# Editing an antibody Fv against phosphonoacetate hydrolase

Our target is phosphonoacetate hydrolase: MEVKDSNGNLLNDGDSVTVIKDLKVRGSSGVIKRGTMVRNIRLTDFEGEVEGKVEKTMMVLKTEFLKKA

Our starting antibody, with residues marked VH or VL and numbered sequentially along each chain, is: VH: EVQLVQSGAEVKKPGASVKVSCKASGYTFIDSPIHWVRQAPGQGLEWIGGIRIVYGKAKYRQKFQGRVTMTADTSTSTVYMELSSLRSEDTAVYYCARQPIDGDEDAYIYYLDVWGQGTLVTVSS VL: DVQVTQSPSSLSASVGDRVTITCRSSQSDEDSDDFNFLSWYLHKPGKAPQLLIYEVSNRESGVPDRFSGSGSGTDFTLTISSLQPEDFATYYCMQMIRFQATFGQGTKVEIK

Structure prediction before any mutation:
Amino acid sequence: MEVKDSNGNLLNDGDSVTVIKDLKVRGSSGVIKRGTMVRNIRLTDFEGEVEGKVEKTMMVLKTEFLKKA
Amino acid sequence: EVQLVQSGAEVKKPGASVKVSCKASGYTFIDSPIHWVRQAPGQGLEWIGGIRIVYGKAKYRQKFQGRVTMTADTSTSTVYMELSSLRSEDTAVYYCARQPIDGDEDAYIYYLDVWGQGTLVTVSS
Amino acid sequence: DVQVTQSPSSLSASVGDRVTITCRSSQSDEDSDDFNFLSWYLHKPGKAPQLLIYEVSNRESGVPDRFSGSGSGTDFTLTISSLQPEDFATYYCMQMIRFQATFGQGTKVEIK
Repeated sequence: MEVKDSNGNLLNDGDSVTVIKDLKVRGSSGVIKRGTMVRNIRLTDFEGEVEGKVEKTMMVLKTEFLKKA
Repeated sequence: EVQLVQSGAEVKKPGASVKVSCKASGYTFIDSPIHWVRQAPGQGLEWIGGIRIVYGKAKYRQKFQGRVTMTADTSTSTVYMELSSLRSEDTAVYYCARQPIDGDEDAYIYYLDVWGQGTLVTVSS
Repeated sequence: DVQVTQSPSSLSASVGDRVTITCRSSQSDEDSDDFNFLSWYLHKPGKAPQLLIYEVSNRESGVPDRFSGSGSGTDFTLTISSLQPEDFATYYCMQMIRFQATFGQGTKVEIK
């Protein structure tokens, strides 16, 4: 299974990504701002998602909104 | 509001299969995964598996791999859990639970916010 | 395989007591402790489990403020600041990693 960023580049465990738009987060009035770096991502069994830490909070992020750093 | 309504109690013999349904309402069914959790008498909660409906893909706890199947029917907003080769140790209350995700959310967190009422499955010879 | 151990397994307490329950994850190394999605649940006989705390410290809507969560790394805590009669129940933590969940064995809180 291949996990790809918004530009079709392969993503792997440990990669860094940047957020390509403001991301709406469940249960929060705030957003993850465009340009936010998310380091040391973790792949799942779902090709459209990765796990990553944003400001001390673990999140599941949709890969269509990520760009490999 | 958001509800998960499960099928009724089942009594089964060892070696049979059981299929428990979980009908969702009050939210966009395809967006949110459904997980299955059981509690055997005198035991704690035990995760069985979960289905990511948008991907049509399930993950199962290793000890259930090979005898559990989770499926979804989007036309009825219903998830099914089928457990085969039943043993007396499978006697438990089986719960479905929602992992909340809205379609307009771009990032989310794993947790189980709404639970079904539970389905008692009794396996006896 | 991730293992989650709660402490204590049971406790007896009086109304008004401060109760602390801990949850400990078997973690492979320090760099992976960032990947803990940890939540807390309350379960009473004959009822469905109820979410209390998600993502370590976030209280679910409608949950009284006497419930709080904290922790990091492999060690997490649920605190009930002043135990009420309706709080006698079994409490579970749950950790989820890569869409796979593990519950602690539970902590039964009984009336003294």

Every structure and every shift in binding here is a computed prediction, untested by experiment.

## VL Ser32Asn/Glu55Tyr/Phe99Leu

We begin with VL Glu55, which touches the target's Thr57 and hydrogen-bonds to its Met58 backbone. VL Phe99 rests on target Phe46, and VL Ser32 has no lasting contact.

This design is a much poorer predicted binder, so the start remains the current lead. The new residues keep the same partners, but VL Phe37 loses target Val60 and VH Tyr55 loses target Glu49. We cannot single out one edit.

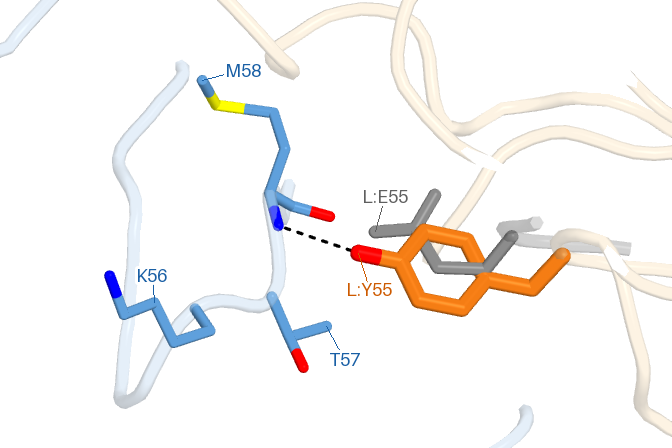
VL Glu55Tyr beside target Thr57 and Met58, with the old side chain gray, the new one orange and target residues blue. The close-ups each come from a single predicted structure, whose polar contacts are dashed; only those that persist from model to model count as bonds in the text.

## VH Asp102Glu/Tyr108Ile

VH Asp102 forms a salt bridge with target Arg26. VH Tyr108 lies against target Glu49 and Val60, hydrogen-bonding to both.

We get a far poorer predicted binder. VH Glu102 lets go of Arg26, and VH Ile108 keeps only Val60. Isoleucine has no hydroxyl to offer Glu49, though either loss could matter.

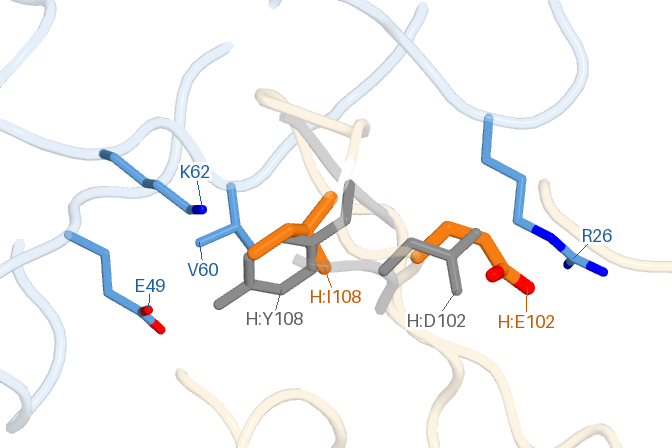
VH Asp102Glu/Tyr108Ile with target Arg26, Glu49 and Val60.

## VL Phe35Lys

Here the original ring only grazes target Met58.

Lysine gives a better predicted binder, which becomes the current lead. It makes no lasting contact itself, while VH Ala107 gains a backbone hydrogen bond to target Arg26. Perhaps lysine suits this acidic antibody loop better than an underused ring, but the contacts leave that open.

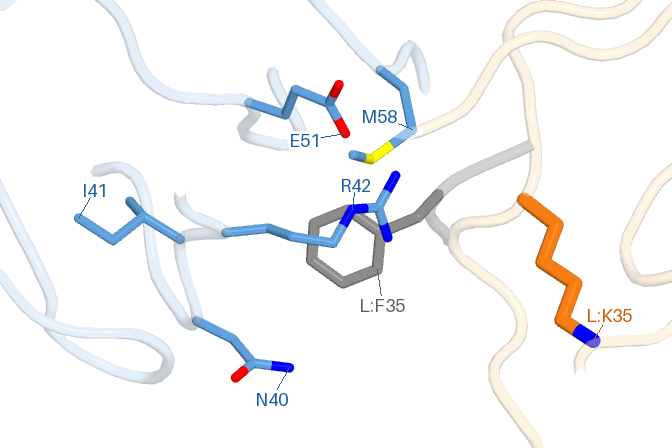
VL Phe35Lys near target Arg42, Glu51 and Met58.

## VL Arg98Asp

VL Arg98 touches target Thr44 and the similarly charged Arg42, and hydrogen-bonds to Leu43 and Glu51.

Reversing the charge makes a poorer predicted binder. The aspartate keeps Thr44 and Glu51, loses Arg42, and trades the Leu43 backbone for that of target Asp45. It now sits near the negative charges of Asp45 and Glu51, which probably repel it.

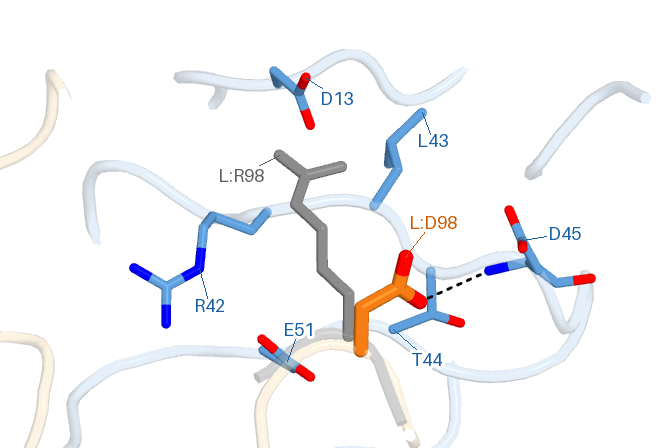
VL Arg98Asp among target Arg42, Asp45 and Glu51.

## VL Asn36Ser/Phe37Tyr/Ile97Leu

VL Phe37 nestles against target Glu51, Met58, Met59 and Val60. VL Asn36 touches Met58, and VL Ile97 brushes Arg42 and Glu51.

The result is a poorer predicted binder. VL Tyr37 hydrogen-bonds to the Met58 and Met59 backbone but leaves Glu51 and Val60, and the other new residues make only glancing contact. VL Asp34 also loses its salt bridge to target Lys53, so the cost may be shared.

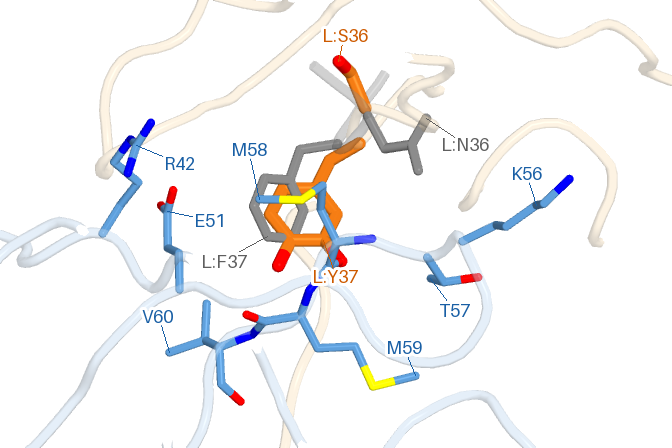
VL Asn36Ser/Phe37Tyr with target Glu51, Met58, Met59 and Val60.

## VH Asp106Asn / VL Phe37Tyr

Now the same ring edit accompanies one at VH Asp106, which pairs with target Lys21, touches Leu23 and Phe65, and hydrogen-bonds to the Lys24 backbone.

This is a much poorer predicted binder. Neutral asparagine keeps the packing but loses the salt bridge, and VL Tyr37 again leaves Glu51 and Val60. Both changes plausibly contribute.

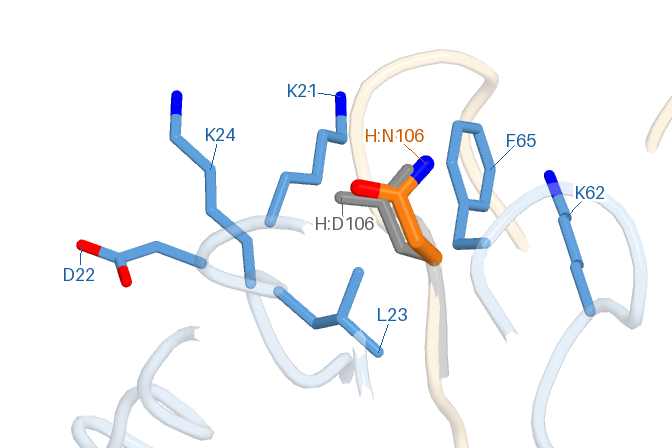
VH Asp106Asn with target Lys21, Leu23, Lys24 and Phe65.

## VL Phe37Tyr

What about the tyrosine alone, replacing the ring that covers target Glu51, Met58, Met59 and Val60?

It gives a far poorer predicted binder. Only Met58 remains in contact, now with a hydrogen bond to its backbone. The added hydroxyl seems to pull the ring from its seat, and this edit could by itself account for the previous result.

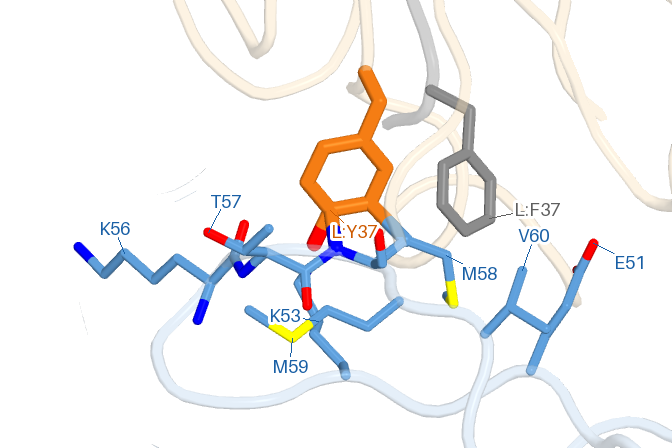
VL Phe37Tyr beside target Glu51, Met58, Met59 and Val60.

## VH Tyr110Asn / VL Asp34Glu

VH Tyr110 hydrogen-bonds to target Glu51 and leans on it and Val60. VL Asp34 forms a salt bridge with target Lys53.

Together the edits yield a poorer predicted binder. Both new side chains merely skim the target. Asparagine is probably too short to replace the ring, while glutamate may carry the same charge too far out.

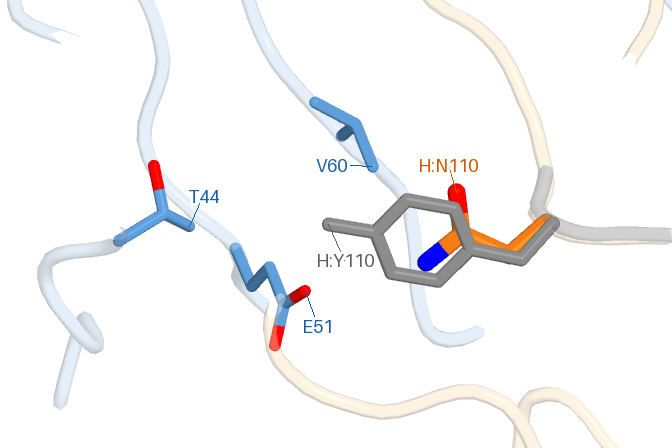
VH Tyr110Asn with target Glu51 and Val60.

## VH Lys57Asp / VL Phe37Val

VH Lys57 touches target Phe46 and hydrogen-bonds to the Asp45 backbone. VL Phe37, as before, spans target Glu51 and Met58 through Val60.

This design is a poorer predicted binder. VH Asp57 keeps only Phe46, and VL Val37 only Met58. Valine likely underfills the site, and aspartate brings negative charge to an acidic target loop.

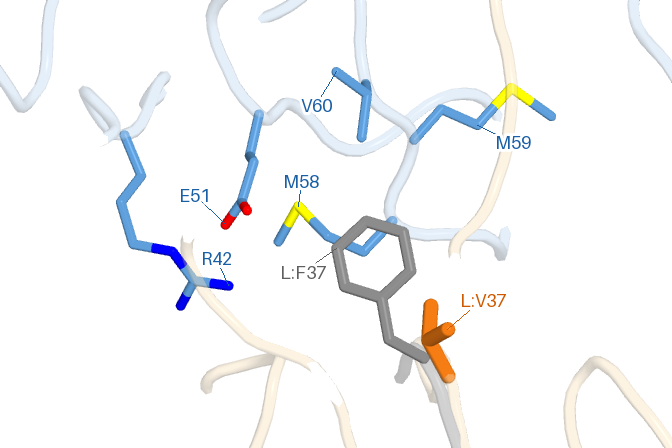
VL Phe37Val facing target Glu51, Met58, Met59 and Val60.

## VL Phe37Trp

Next, a larger ring replaces the phenylalanine on that same patch.

Tryptophan makes a poorer predicted binder. It keeps target Glu51, Met58 and Met59 and hydrogen-bonds to the Met58 backbone. Like tyrosine and valine, however, it misses Val60, suggesting that this hydrophobic contact matters.

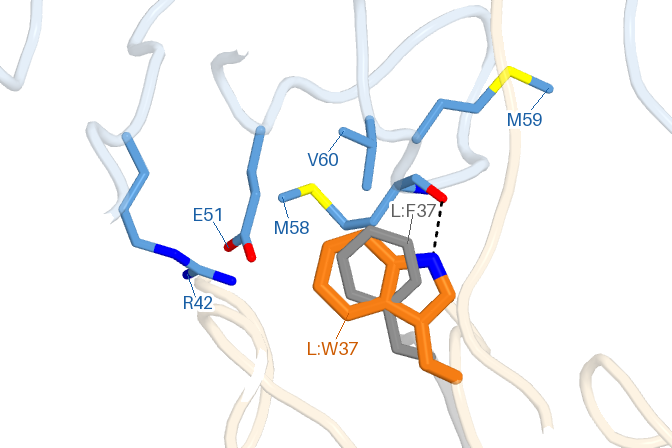
VL Phe37Trp with target Glu51, Met58, Met59 and Val60.

## VH Glu105Asp / VL Glu55Asp/Ile97Val

VH Glu105 touches target Val25, forms a salt bridge with Arg26, and bonds through its backbone to Lys62. VL Glu55 touches target Thr57, and VL Ile97 grazes Arg42 and Glu51.

Predicted binding is about unchanged, and the current lead stays. VH Asp105 loses Val25 and the salt bridge, VL Asp55 loosens from Thr57, and VL Val97 remains marginal. VH Asp106 gains packing against target Lys24, which may compensate.

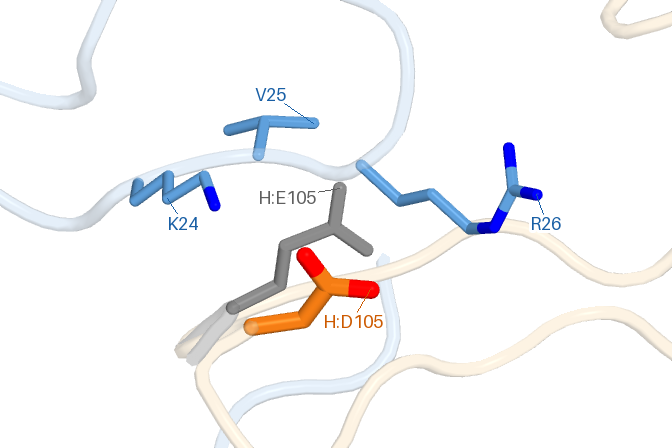
VH Glu105Asp near target Lys24, Val25 and Arg26.

## VH Arg52Tyr / VL Glu30Leu/Ser32Asp

VH Arg52 lies on target Phe46 and pairs with Glu49. Neither VL residue has a steady partner on the target.

We obtain a better predicted binder, and all three edits enter the current lead. VH Tyr52 lies against both Phe46 and Glu49, hydrogen-bonding to the latter, and VH Lys57 gains a salt bridge to target Glu47. That closer fit may help, but the VL edits could also act indirectly.

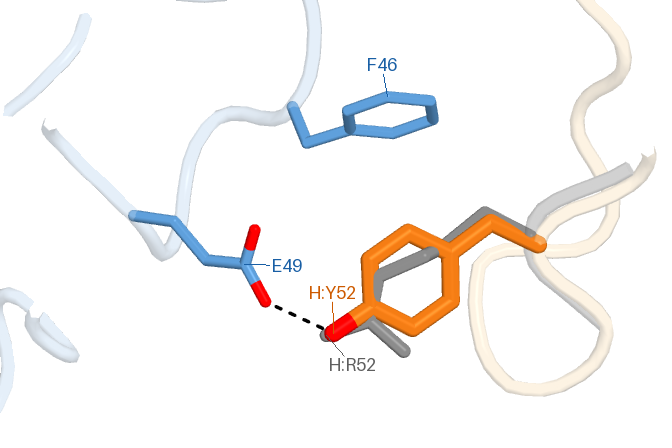
VH Arg52Tyr with target Phe46 and Glu49.

## VH Glu105Asp / VL Asn36Pro

VH Glu105 contacts target Val25 and Lys62 and holds Arg26 by both side chain and backbone. VL Asn36 just brushes target Met58.

This pair gives a better predicted binder and joins the current lead. VH Asp105 still touches Arg26, without the salt bridge, and VL Pro36 stays peripheral. VH Asp106 gains contacts with target Lys24 and Lys62, and VL Asp31 pairs with target Lys53. Since the earlier design containing VH Glu105Asp made little difference, proline may help by stiffening its loop, though it is never tested alone.

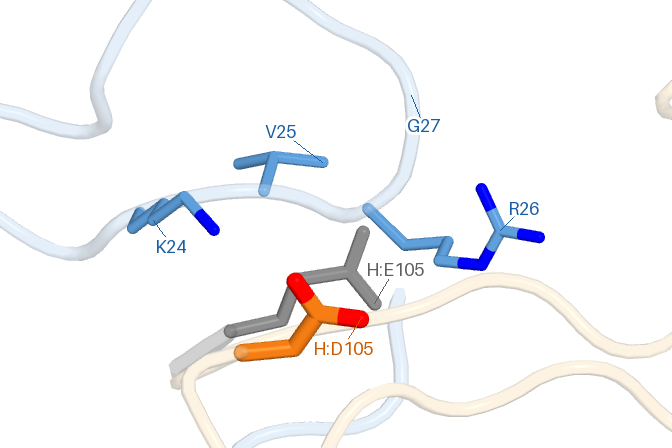
VH Glu105Asp beside target Lys24, Val25 and Arg26.

## VH Tyr52Arg

This edit restores arginine where tyrosine touches target Phe46 and hydrogen-bonds to Glu49.

The design is a comparable predicted binder, and the current lead keeps tyrosine. Arginine recovers the Glu49 salt bridge, while VH Lys57 loses its bridge to target Glu47. Either residue appears to serve, so the earlier gain may owe something to the accompanying VL edits.

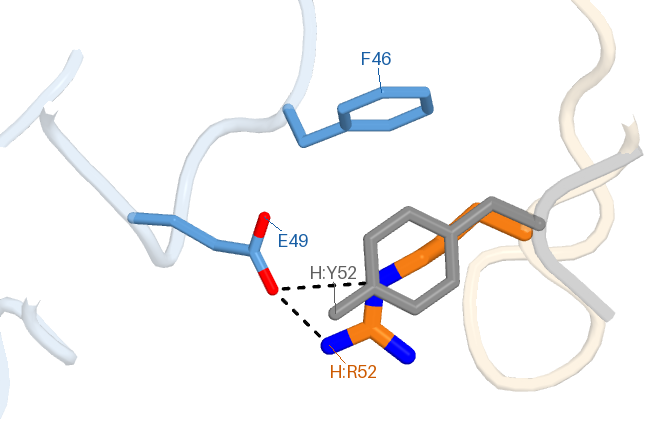
VH Tyr52Arg with target Phe46 and Glu49.

## VH Tyr108Arg / VL Ile97Asp

VH Tyr108 hydrogen-bonds to target Glu49 and holds Val60 through packing and backbone pairing. VL Ile97 now rests on target Arg42.

Here we have a much poorer predicted binder. VH Arg108 keeps Val60 and pairs with Glu49, but approaches the target's positive Lys62, and VH Tyr52 loses Glu49. VL Asp97 leaves Arg42. Repulsion and lost packing may outweigh the new salt bridge.

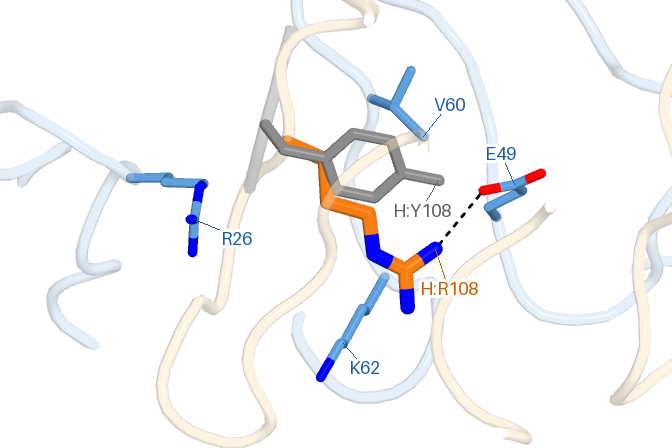
VH Tyr108Arg among target Glu49, Val60 and Lys62.

## VH Arg98His / VL Phe37Met

VH Arg98 sits near the like charge of target Arg26, and VL Phe37 covers its familiar patch.

Predicted binding hardly moves, and neither edit is kept. VH His98 has no lasting contact, while VL Met37 retains target Glu51, Met58, Met59 and Val60. Flexible, nonpolar methionine seems able to stand in for the ring, although the two edits could offset each other.

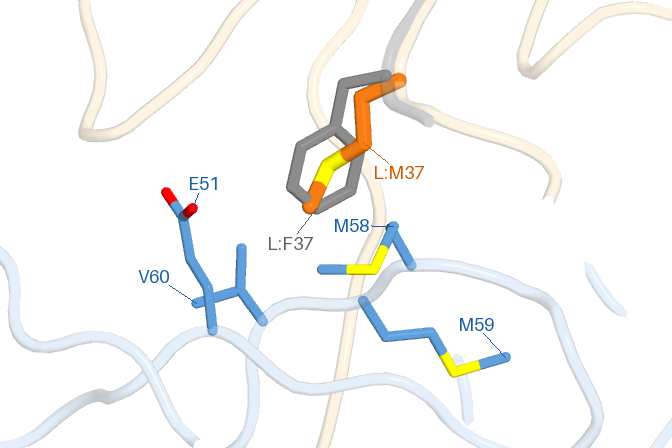
VL Phe37Met with target Glu51, Met58, Met59 and Val60.

## What this target wants from a binder

The best design carries VH Arg52Tyr/Glu105Asp and VL Glu30Leu/Ser32Asp/Phe35Lys/Asn36Pro. It is a far better predicted binder than the start, with a confidently modelled interface.

Its sequence is: VH: EVQLVQSGAEVKKPGASVKVSCKASGYTFIDSPIHWVRQAPGQGLEWIGGIYIVYGKAKYRQKFQGRVTMTADTSTSTVYMELSSLRSEDTAVYYCARQPIDGDDDAYIYYLDVWGQGTLVTVSS VL: DVQVTQSPSSLSASVGDRVTITCRSSQSDLDDDDKPFLSWYLHKPGKAPQLLIYEVSNRESGVPDRFSGSGSGTDFTLTISSLQPEDFATYYCMQMIRFQATFGQGTKVEIK

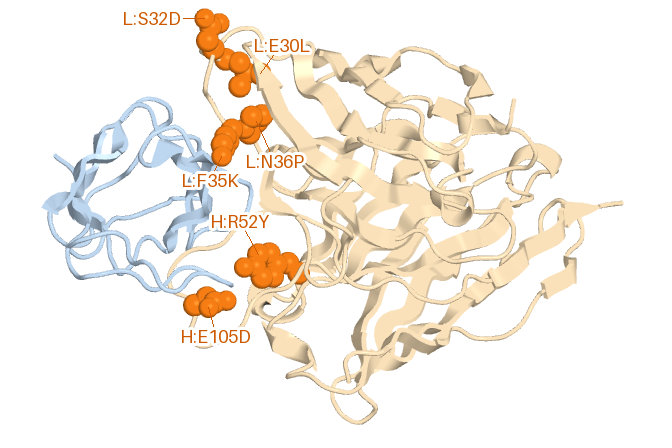
The final complex, with the target pale blue, the binder pale orange and side chains that differ from the start as orange spheres.

The predictions favor a core of VH Tyr108 and VH Tyr110, with rings against target Val60 and hydrogen bonds to target Glu49 and Glu51. Beside them, VL position 37 wants a nonpolar side chain that reaches Val60: phenylalanine, or possibly methionine.

Around that core, they favor complementary charges. VH Asp106 faces target Lys21, VL aspartates face target Lys53 and Lys56, and VH Lys57 and VH Lys59 face target Glu47 and Asp45. VH position 52 accepts tyrosine or arginine against target Phe46. Every gain includes an edit in the first VL binding loop at a position with little direct contact, making that loop's periphery a promising place to explore.

The predictions argue against tyrosine or tryptophan at VL position 37 and an acid at VL position 98. With less certainty, because those edits come in combinations, they also discourage replacing the core tyrosines or disturbing the charges of VH Lys57 and VH Asp106.